User: What chemical problem does this site pose for a nanobody? The target is a nonstructural protein from unclassified Microviridae, possibly just one domain of it.

Target: MKLYAIKDKAMGFNSPFGANNNYHAQRMTADSMRDEKSLLSTHPEDYDLYELGEYDTDTGTIKPEVKFMNNLSDFKA

Starting nanobody: QVQLVESGGGLAQAGGSLRLSCAASGRTSSNYYMAWFRQPPGKEREFVAAGDWDEGLIYYADSVKGRFTISRDNAKNTVYLQMNSLKPEDTAVYYCAAARVFLPDRLELYRYWGQGTQVTVSS

This is the structural model for those sequences.
Amino acid sequence: MKLYAIKDKAMGFNSPFGANNNYHAQRMTADSMRDEKSLLSTHPEDYDLYELGEYDTDTGTIKPEVKFMNNLSDFKA
Amino acid sequence: QVQLVESGGGLAQAGGSLRLSCAASGRTSSNYYMAWFRQPPGKEREFVAAGDWDEGLIYYADSVKGRFTISRDNAKNTVYLQMNSLKPEDTAVYYCAAARVFLPDRLELYRYWGQGTQVTVSS
């Protein structure tokens, strides 16, 4: 399982979430932006999506690998 | 900014094959996800194929599944569409497109488009 988080550029990383791959993480991010009144939707340029690493569900260990994926403006037309 | 140039279109007989190429040029620090779309005569632009090769994810429209194959050159910013078992209904202008996210069902997120290449399949 891969771990992800949305980073508020001013406030830091939000709580991590899990997804099977980058497609699912980008889908979940797009879905969280459906509220047109949310800050994610009204100021998407202030937020970035990051991959944080691998979570091994058998051992409970985390292999960190922090990698920028997208600015949330990438999810707006 | 990203520029996309399609090539390989033309005339084919039903049952025949064509191979389209899309070369991407221009420079950014970010990756782009490339896809093929098409616009049949008198119809709206429709999704054909898209891939995320780093994740091993490839999607096809139901109408082309099993007949078309999308691929990427590992050394180049070039994506191909191998079109086999062509049918007259495959006649369309084929477009290469690029987006910053891999959401193939969200046409509106594809910010960069090529000029298109005509594919005509005669019976």

Model: The binder must cover exposed aromatic rings while satisfying the charges and amides around them. The target offers Tyr23 and Phe75 on helices, positive charges at Lys2 and Arg27, a negative one at Asp74, and polar groups at Asn22 and Gln26. The nanobody meets them with its CDR2 and CDR3 loops. Numbering is sequential along each chain, rather than by an antibody scheme.

Every structure and verdict on binding here comes from computation, not from measurement.

User: What does N31R+F102I do to the starting nanobody?

Model: The modelled interface improves, making this mutant the incumbent, the design to beat. In CDR1, Arg31 only grazes target Phe68, where Asn31 had no stable partner. In CDR3, Ile102 keeps phenylalanine's packing on target Tyr23 and its backbone hydrogen bond to Gln26. Binder Asp52 gains a hydrogen bond to Asn22, Leu57 meets Asn21, and Val101 trades Asp74 for Gln26. The smaller side chain may let the loops settle, though this pair alone cannot assign credit.

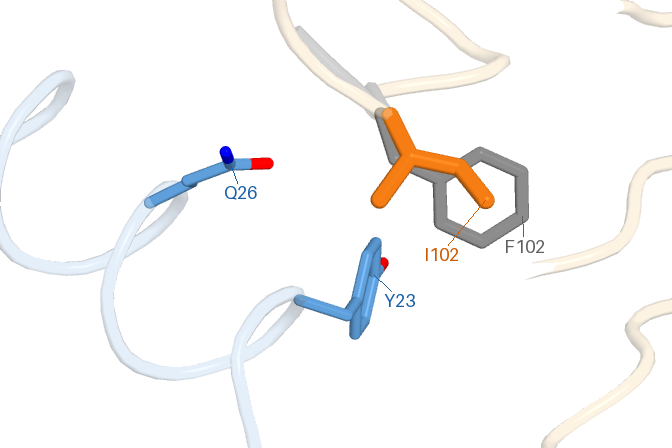
F102I beside target Tyr23 and Gln26, with the old side chain gray, the new one orange and target residues blue. Here and below, any dashes link polar atoms that lie close in one sampled model; a bond that most other predictions lack is treated as absent in the text.

User: What about E108D on that background?

Model: It is superior by the score and is carried forward. Asp108 in CDR3 rests against target Ala77 as glutamate did, keeping the charge on a shorter side chain. Binder Val101 regains Asp74, while Leu103 loses Phe75. These small exchanges do not clearly explain the gain.

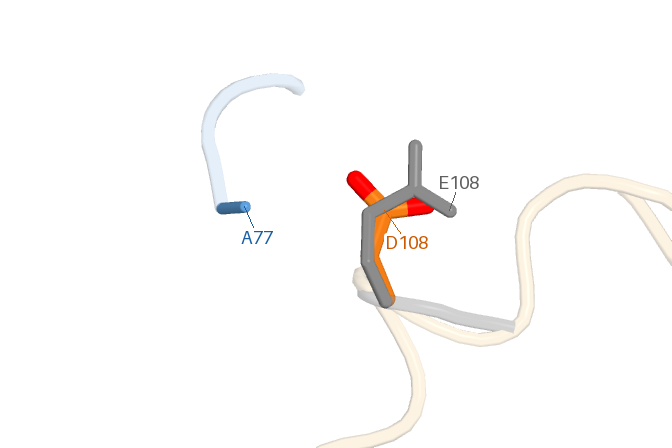
E108D beside target Ala77.

User: How does E55D+R100F compare?

Model: The modelled interface deteriorates, so the incumbent stays. Asp55 in CDR2 retains the salt bridge to target Lys2 and the hydrogen bonds to Asn22, but no longer lies against Asn21. Phe100 in CDR3 still touches Asp74, yet lacks arginine's salt bridge to it and the hydrogen bond to the Met69 backbone. A ring supplies neither charge nor donor, although either substitution could be responsible.

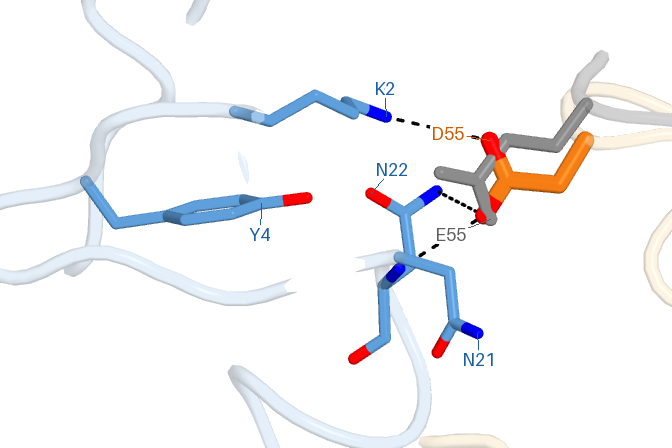
E55D with target Lys2, Tyr4, Asn21 and Asn22.

User: And D108L?

Model: This mutant is inferior by the score. Leucine contacts target Ala77 just as aspartate does, and binder Leu109 now joins it. The contacts do not account for the decline; perhaps this position is exposed enough to suit a small polar group.

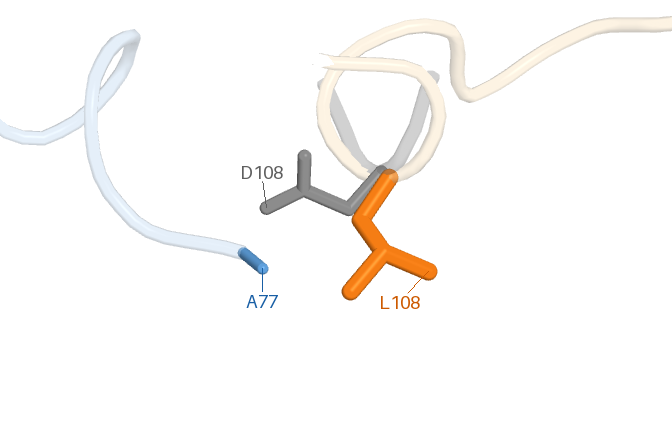
D108L beside target Ala77.

User: What happens with E55A+L57Y in CDR2?

Model: The modelled interface deteriorates sharply. Alanine gives up glutamate's salt bridge to target Lys2 and its hydrogen bonds to Asn22, scarcely reaching either. Tyr57 keeps leucine's contact with Asn21 and adds a hydrogen bond to the Asn20 backbone. Losing the carboxylate is the likelier cause, though the substitutions come together.

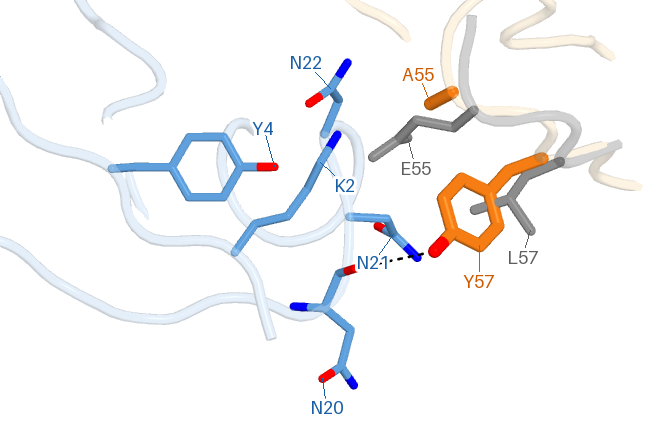
E55A+L57Y with target Lys2, Asn20, Asn21 and Asn22.

User: How does D52S fare?

Model: By the score, it is inferior. Asp52 in CDR2 hydrogen-bonds to target Asn22, whereas serine finds no lasting partner. Binder Glu55 also loses Lys2, Asn21 and its bond to the Asn22 backbone. New contacts from binder Tyr33 to Gln26 and Leu103 to Pha75's ring, that is Phe75, do not compensate. Asp52 may therefore help position the neighbouring glutamate.

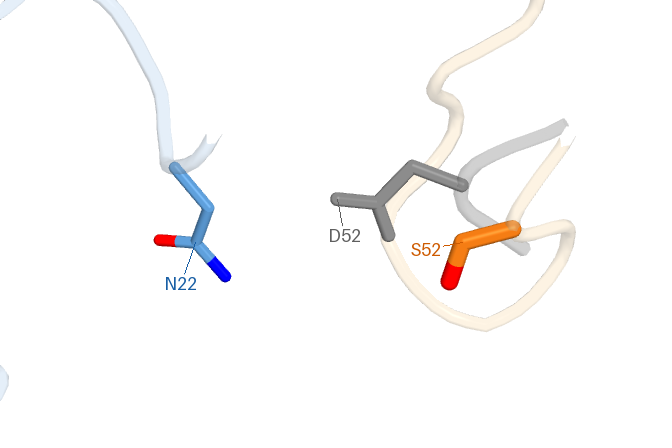
D52S beside target Asn22.

User: What does I102W+D108W give?

Model: A far inferior result by the score. Ile102 lies against target Tyr23 and Asp108 against Ala77, but with tryptophan at both positions the complex cannot be placed reliably. Too much bulk is a plausible reason, with no dependable contacts to confirm it.

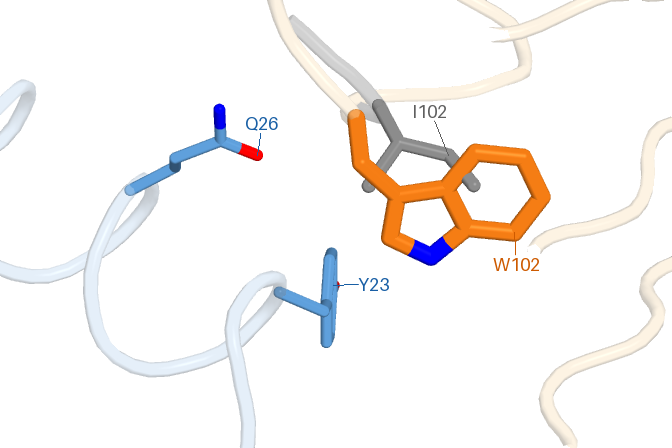
I102W with target Tyr23 and Gln26.

User: And D52N+R111T?

Model: The modelled interface deteriorates greatly. Asn52 loses the hydrogen bond to target Asn22, and binder Glu55 sheds the same contacts as with serine. In CDR3, Arg111 donates hydrogen bonds to the target backbone at Ser73 and Lys76, which the short threonine does not reach. Both loops lose polar attachments, so the blame cannot be divided.

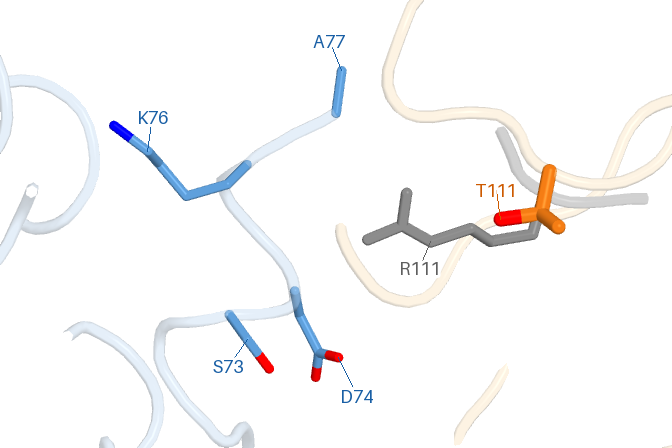
R111T with target Ser73, Asp74, Lys76 and Ala77.

User: What about R100Q+V101A in CDR3?

Model: The pair is inferior by the score. Gln100 preserves the backbone hydrogen bond to target Asn70, but loses the Asp74 salt bridge and the bond to Met69. Valine spans Gln26, Asp74 and Phe75, while alanine touches only Phe75. Lost charge pairing and thinner packing may both contribute.

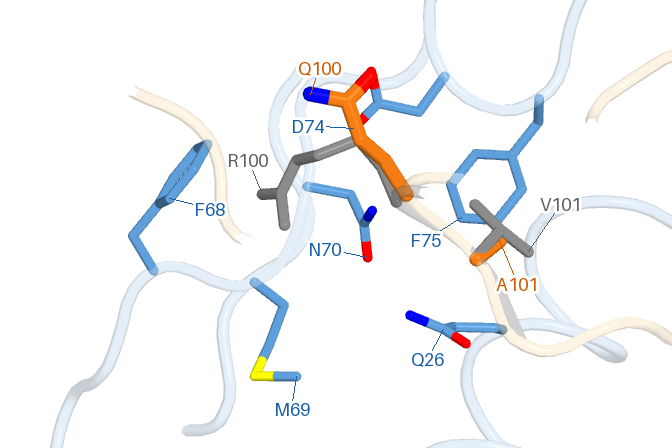
R100Q+V101A with target Gln26, Met69, Asn70, Asp74 and Phe75.

User: What if I102F restores the original residue?

Model: The modelled interface deteriorates. Phenylalanine makes the same contacts with target Tyr23 and Gln26, but binder Asp52 loses Asn22, Tyr59 loses Tyr23, and Arg100 loses Met69. This isolates the preference for isoleucine, and suggests that the larger ring displaces its neighbours.

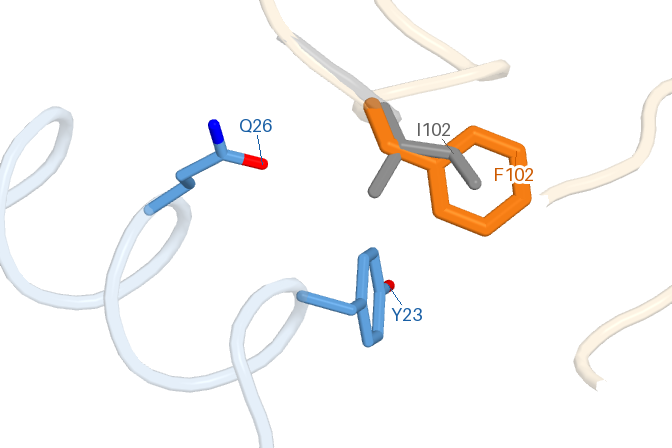
I102F with target Tyr23 and Gln26.

User: How does Y59W+D105I do?

Model: It is much inferior by the score. Trp59 in CDR2 still lies on target Tyr23, as tyrosine did. Ile105 in CDR3 loses aspartate's salt bridge to Arg27 and gains nothing stable. Hydrogen bonds from binder Asp52 to Asn22 and Arg106 to the Phe75 backbone also vanish. The missing ion pair is a natural suspect, but the larger ring may share the blame.

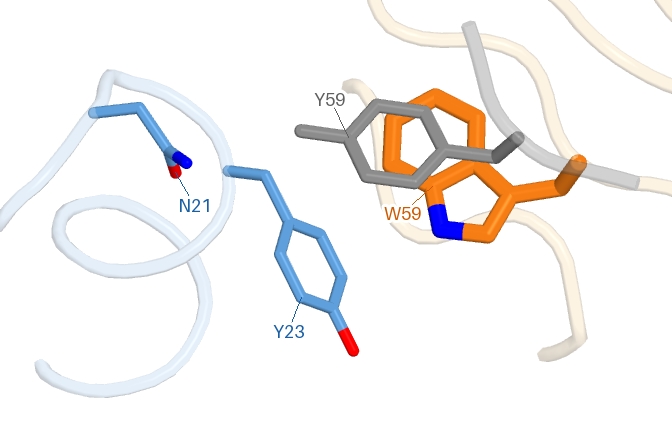
Y59W with target Asn21 and Tyr23.

User: And E55T alone?

Model: The modelled interface deteriorates severely. Threonine only brushes target Lys2 and Asn22, forfeiting the salt bridge, the hydrogen bonds and the packing on Asn21. With nothing else substituted, this suggests that a short, neutral hydroxyl cannot replace glutamate's reach and charge.

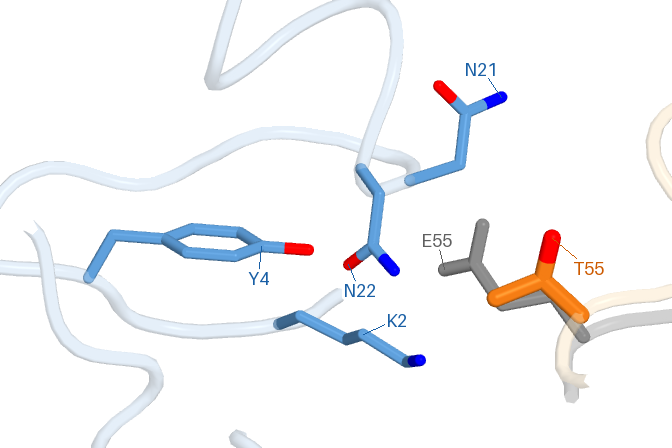
E55T with target Lys2, Tyr4, Asn21 and Asn22.

User: What comes of the conservative pair D52N+E55D?

Model: The score rates it far inferior. Asn52 hardly contacts target Asn22. Asp55 keeps its packing on Asn22 and the bond to that backbone, but loses the side-chain bond, Asn21 and the Lys2 salt bridge. Several CDR3 contacts go too. Since Asp55 reached Lys2 when Asp52 was present, the two positions seem to cooperate.

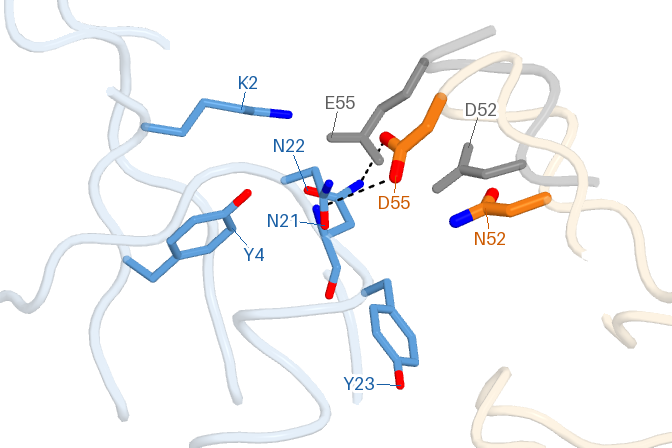
D52N+E55D with target Lys2, Asn21, Asn22 and Tyr23.

User: What about Y59N+R100G?

Model: The modelled interface deteriorates markedly. Asn59 offers little of tyrosine's cover for target Tyr23. Gly100 merely skims Gln26, Asn70 and Asp74, losing the salt bridge and even the backbone hydrogen bond that phenylalanine and glutamine kept. Glycine may loosen the loop, though its effect is not separated from that of Asn59.

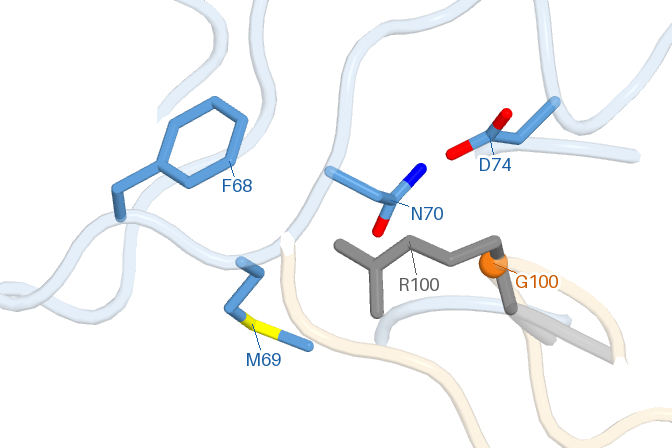
R100G with target Phe68, Met69, Asn70 and Asp74.

User: And Y59N+V101R?

Model: This mutant is far inferior by the score, and no trustworthy arrangement of the complex emerges. It removes the binder's ring from target Tyr23 and puts a long, charged side chain where valine fits among Gln26, Asp74 and Phe75. Crowding is possible, but remains an inference.

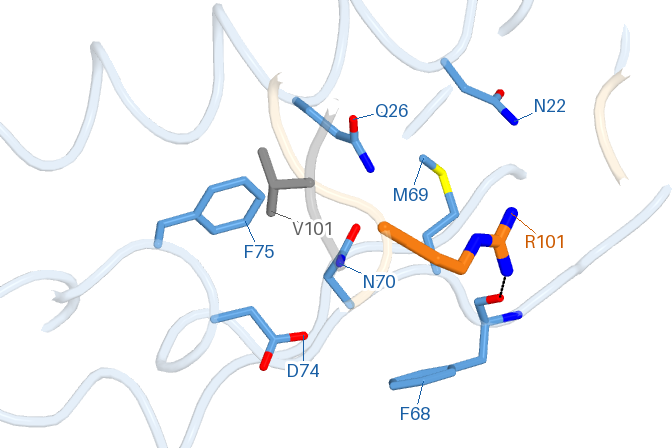
V101R with target Gln26, Asp74 and Phe75.

User: What does T28G+A99S do?

Model: The modelled interface improves, and this mutant becomes the incumbent. Neither position 28 in CDR1 nor 99 in CDR3 has a persistent target contact, before or after. The backbone of binder Arg100, however, gains a hydrogen bond to target Gln26. An indirect adjustment of loop shape seems likely, with neither substitution individually credited.

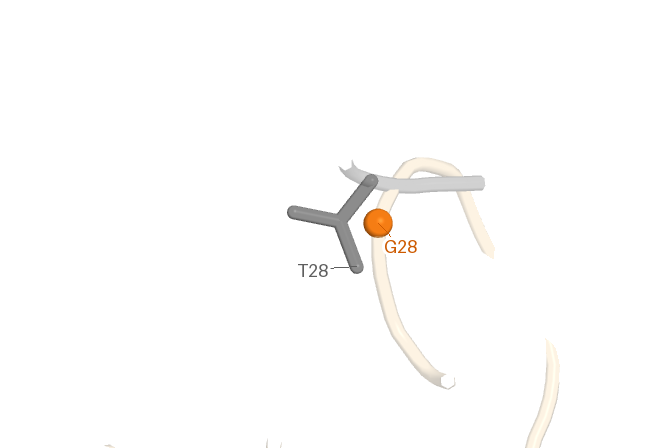
T28G, with no target residue near enough to be drawn.

User: How does I102F+R111D compare with that?

Model: The modelled interface deteriorates steeply. Phe102 keeps its contacts with target Tyr23 and Gln26, but binder Asp52 loses Asn22, and Arg100 and Val101 lose Gln26. Asp111 drops arginine's bonds to the Ser73 and Lys76 backbone, as expected of a carboxylate that cannot donate to carbonyls. This probably adds to the cost already seen for phenylalanine.

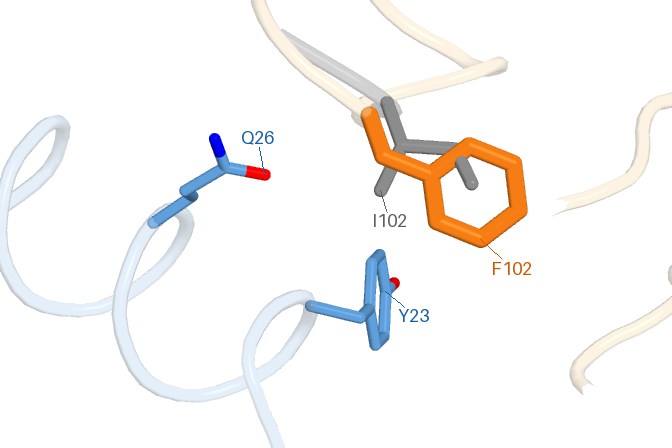
I102F with target Tyr23 and Gln26.

User: Which design is best overall, and what does this target want?

Model: The best carries T28G+N31R+A99S+F102I+E108D. It is far superior to the start by the score, and its interface is predicted with confidence.

Final nanobody: QVQLVESGGGLAQAGGSLRLSCAASGRGSSRYYMAWFRQPPGKEREFVAAGDWDEGLIYYADSVKGRFTISRDNAKNTVYLQMNSLKPEDTAVYYCAASRVILPDRLDLYRYWGQGTQVTVSS

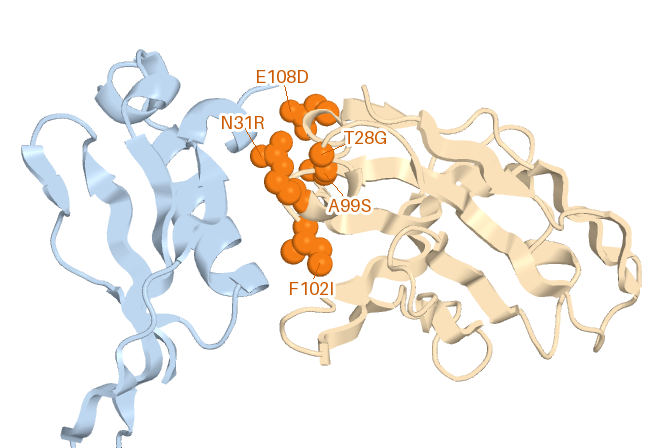
The whole final complex, with the target pale blue, the binder pale orange and side chains that differ from the start as orange spheres.

In CDR2, the predictions favor acids at binder positions 52 and 55: aspartate to hydrogen-bond with target Asn22, and glutamate to reach both Asn22 and Lys2. In CDR3, they favor isoleucine over phenylalanine at 102, against target Tyr23, and aspartate over glutamate or leucine at 108, beside Ala77.

Evidence from paired substitutions is less direct, but supports keeping binder Arg100 for target Asp74, Asp105 for Arg27, Arg111 for the Ser73 and Lys76 backbone, Tyr59 on Tyr23, and a compact Val101 by Phe75. Binder Leu103, Pro104 and Leu109 supply further packing, though no mutant tests them.

The predictions argue against shortening or neutralizing the side chains that make salt bridges and hydrogen bonds, and against adding bulk to CDR3. They favor compact hydrophobic groups on the target's rings, surrounded by charged side chains long enough to reach their partners.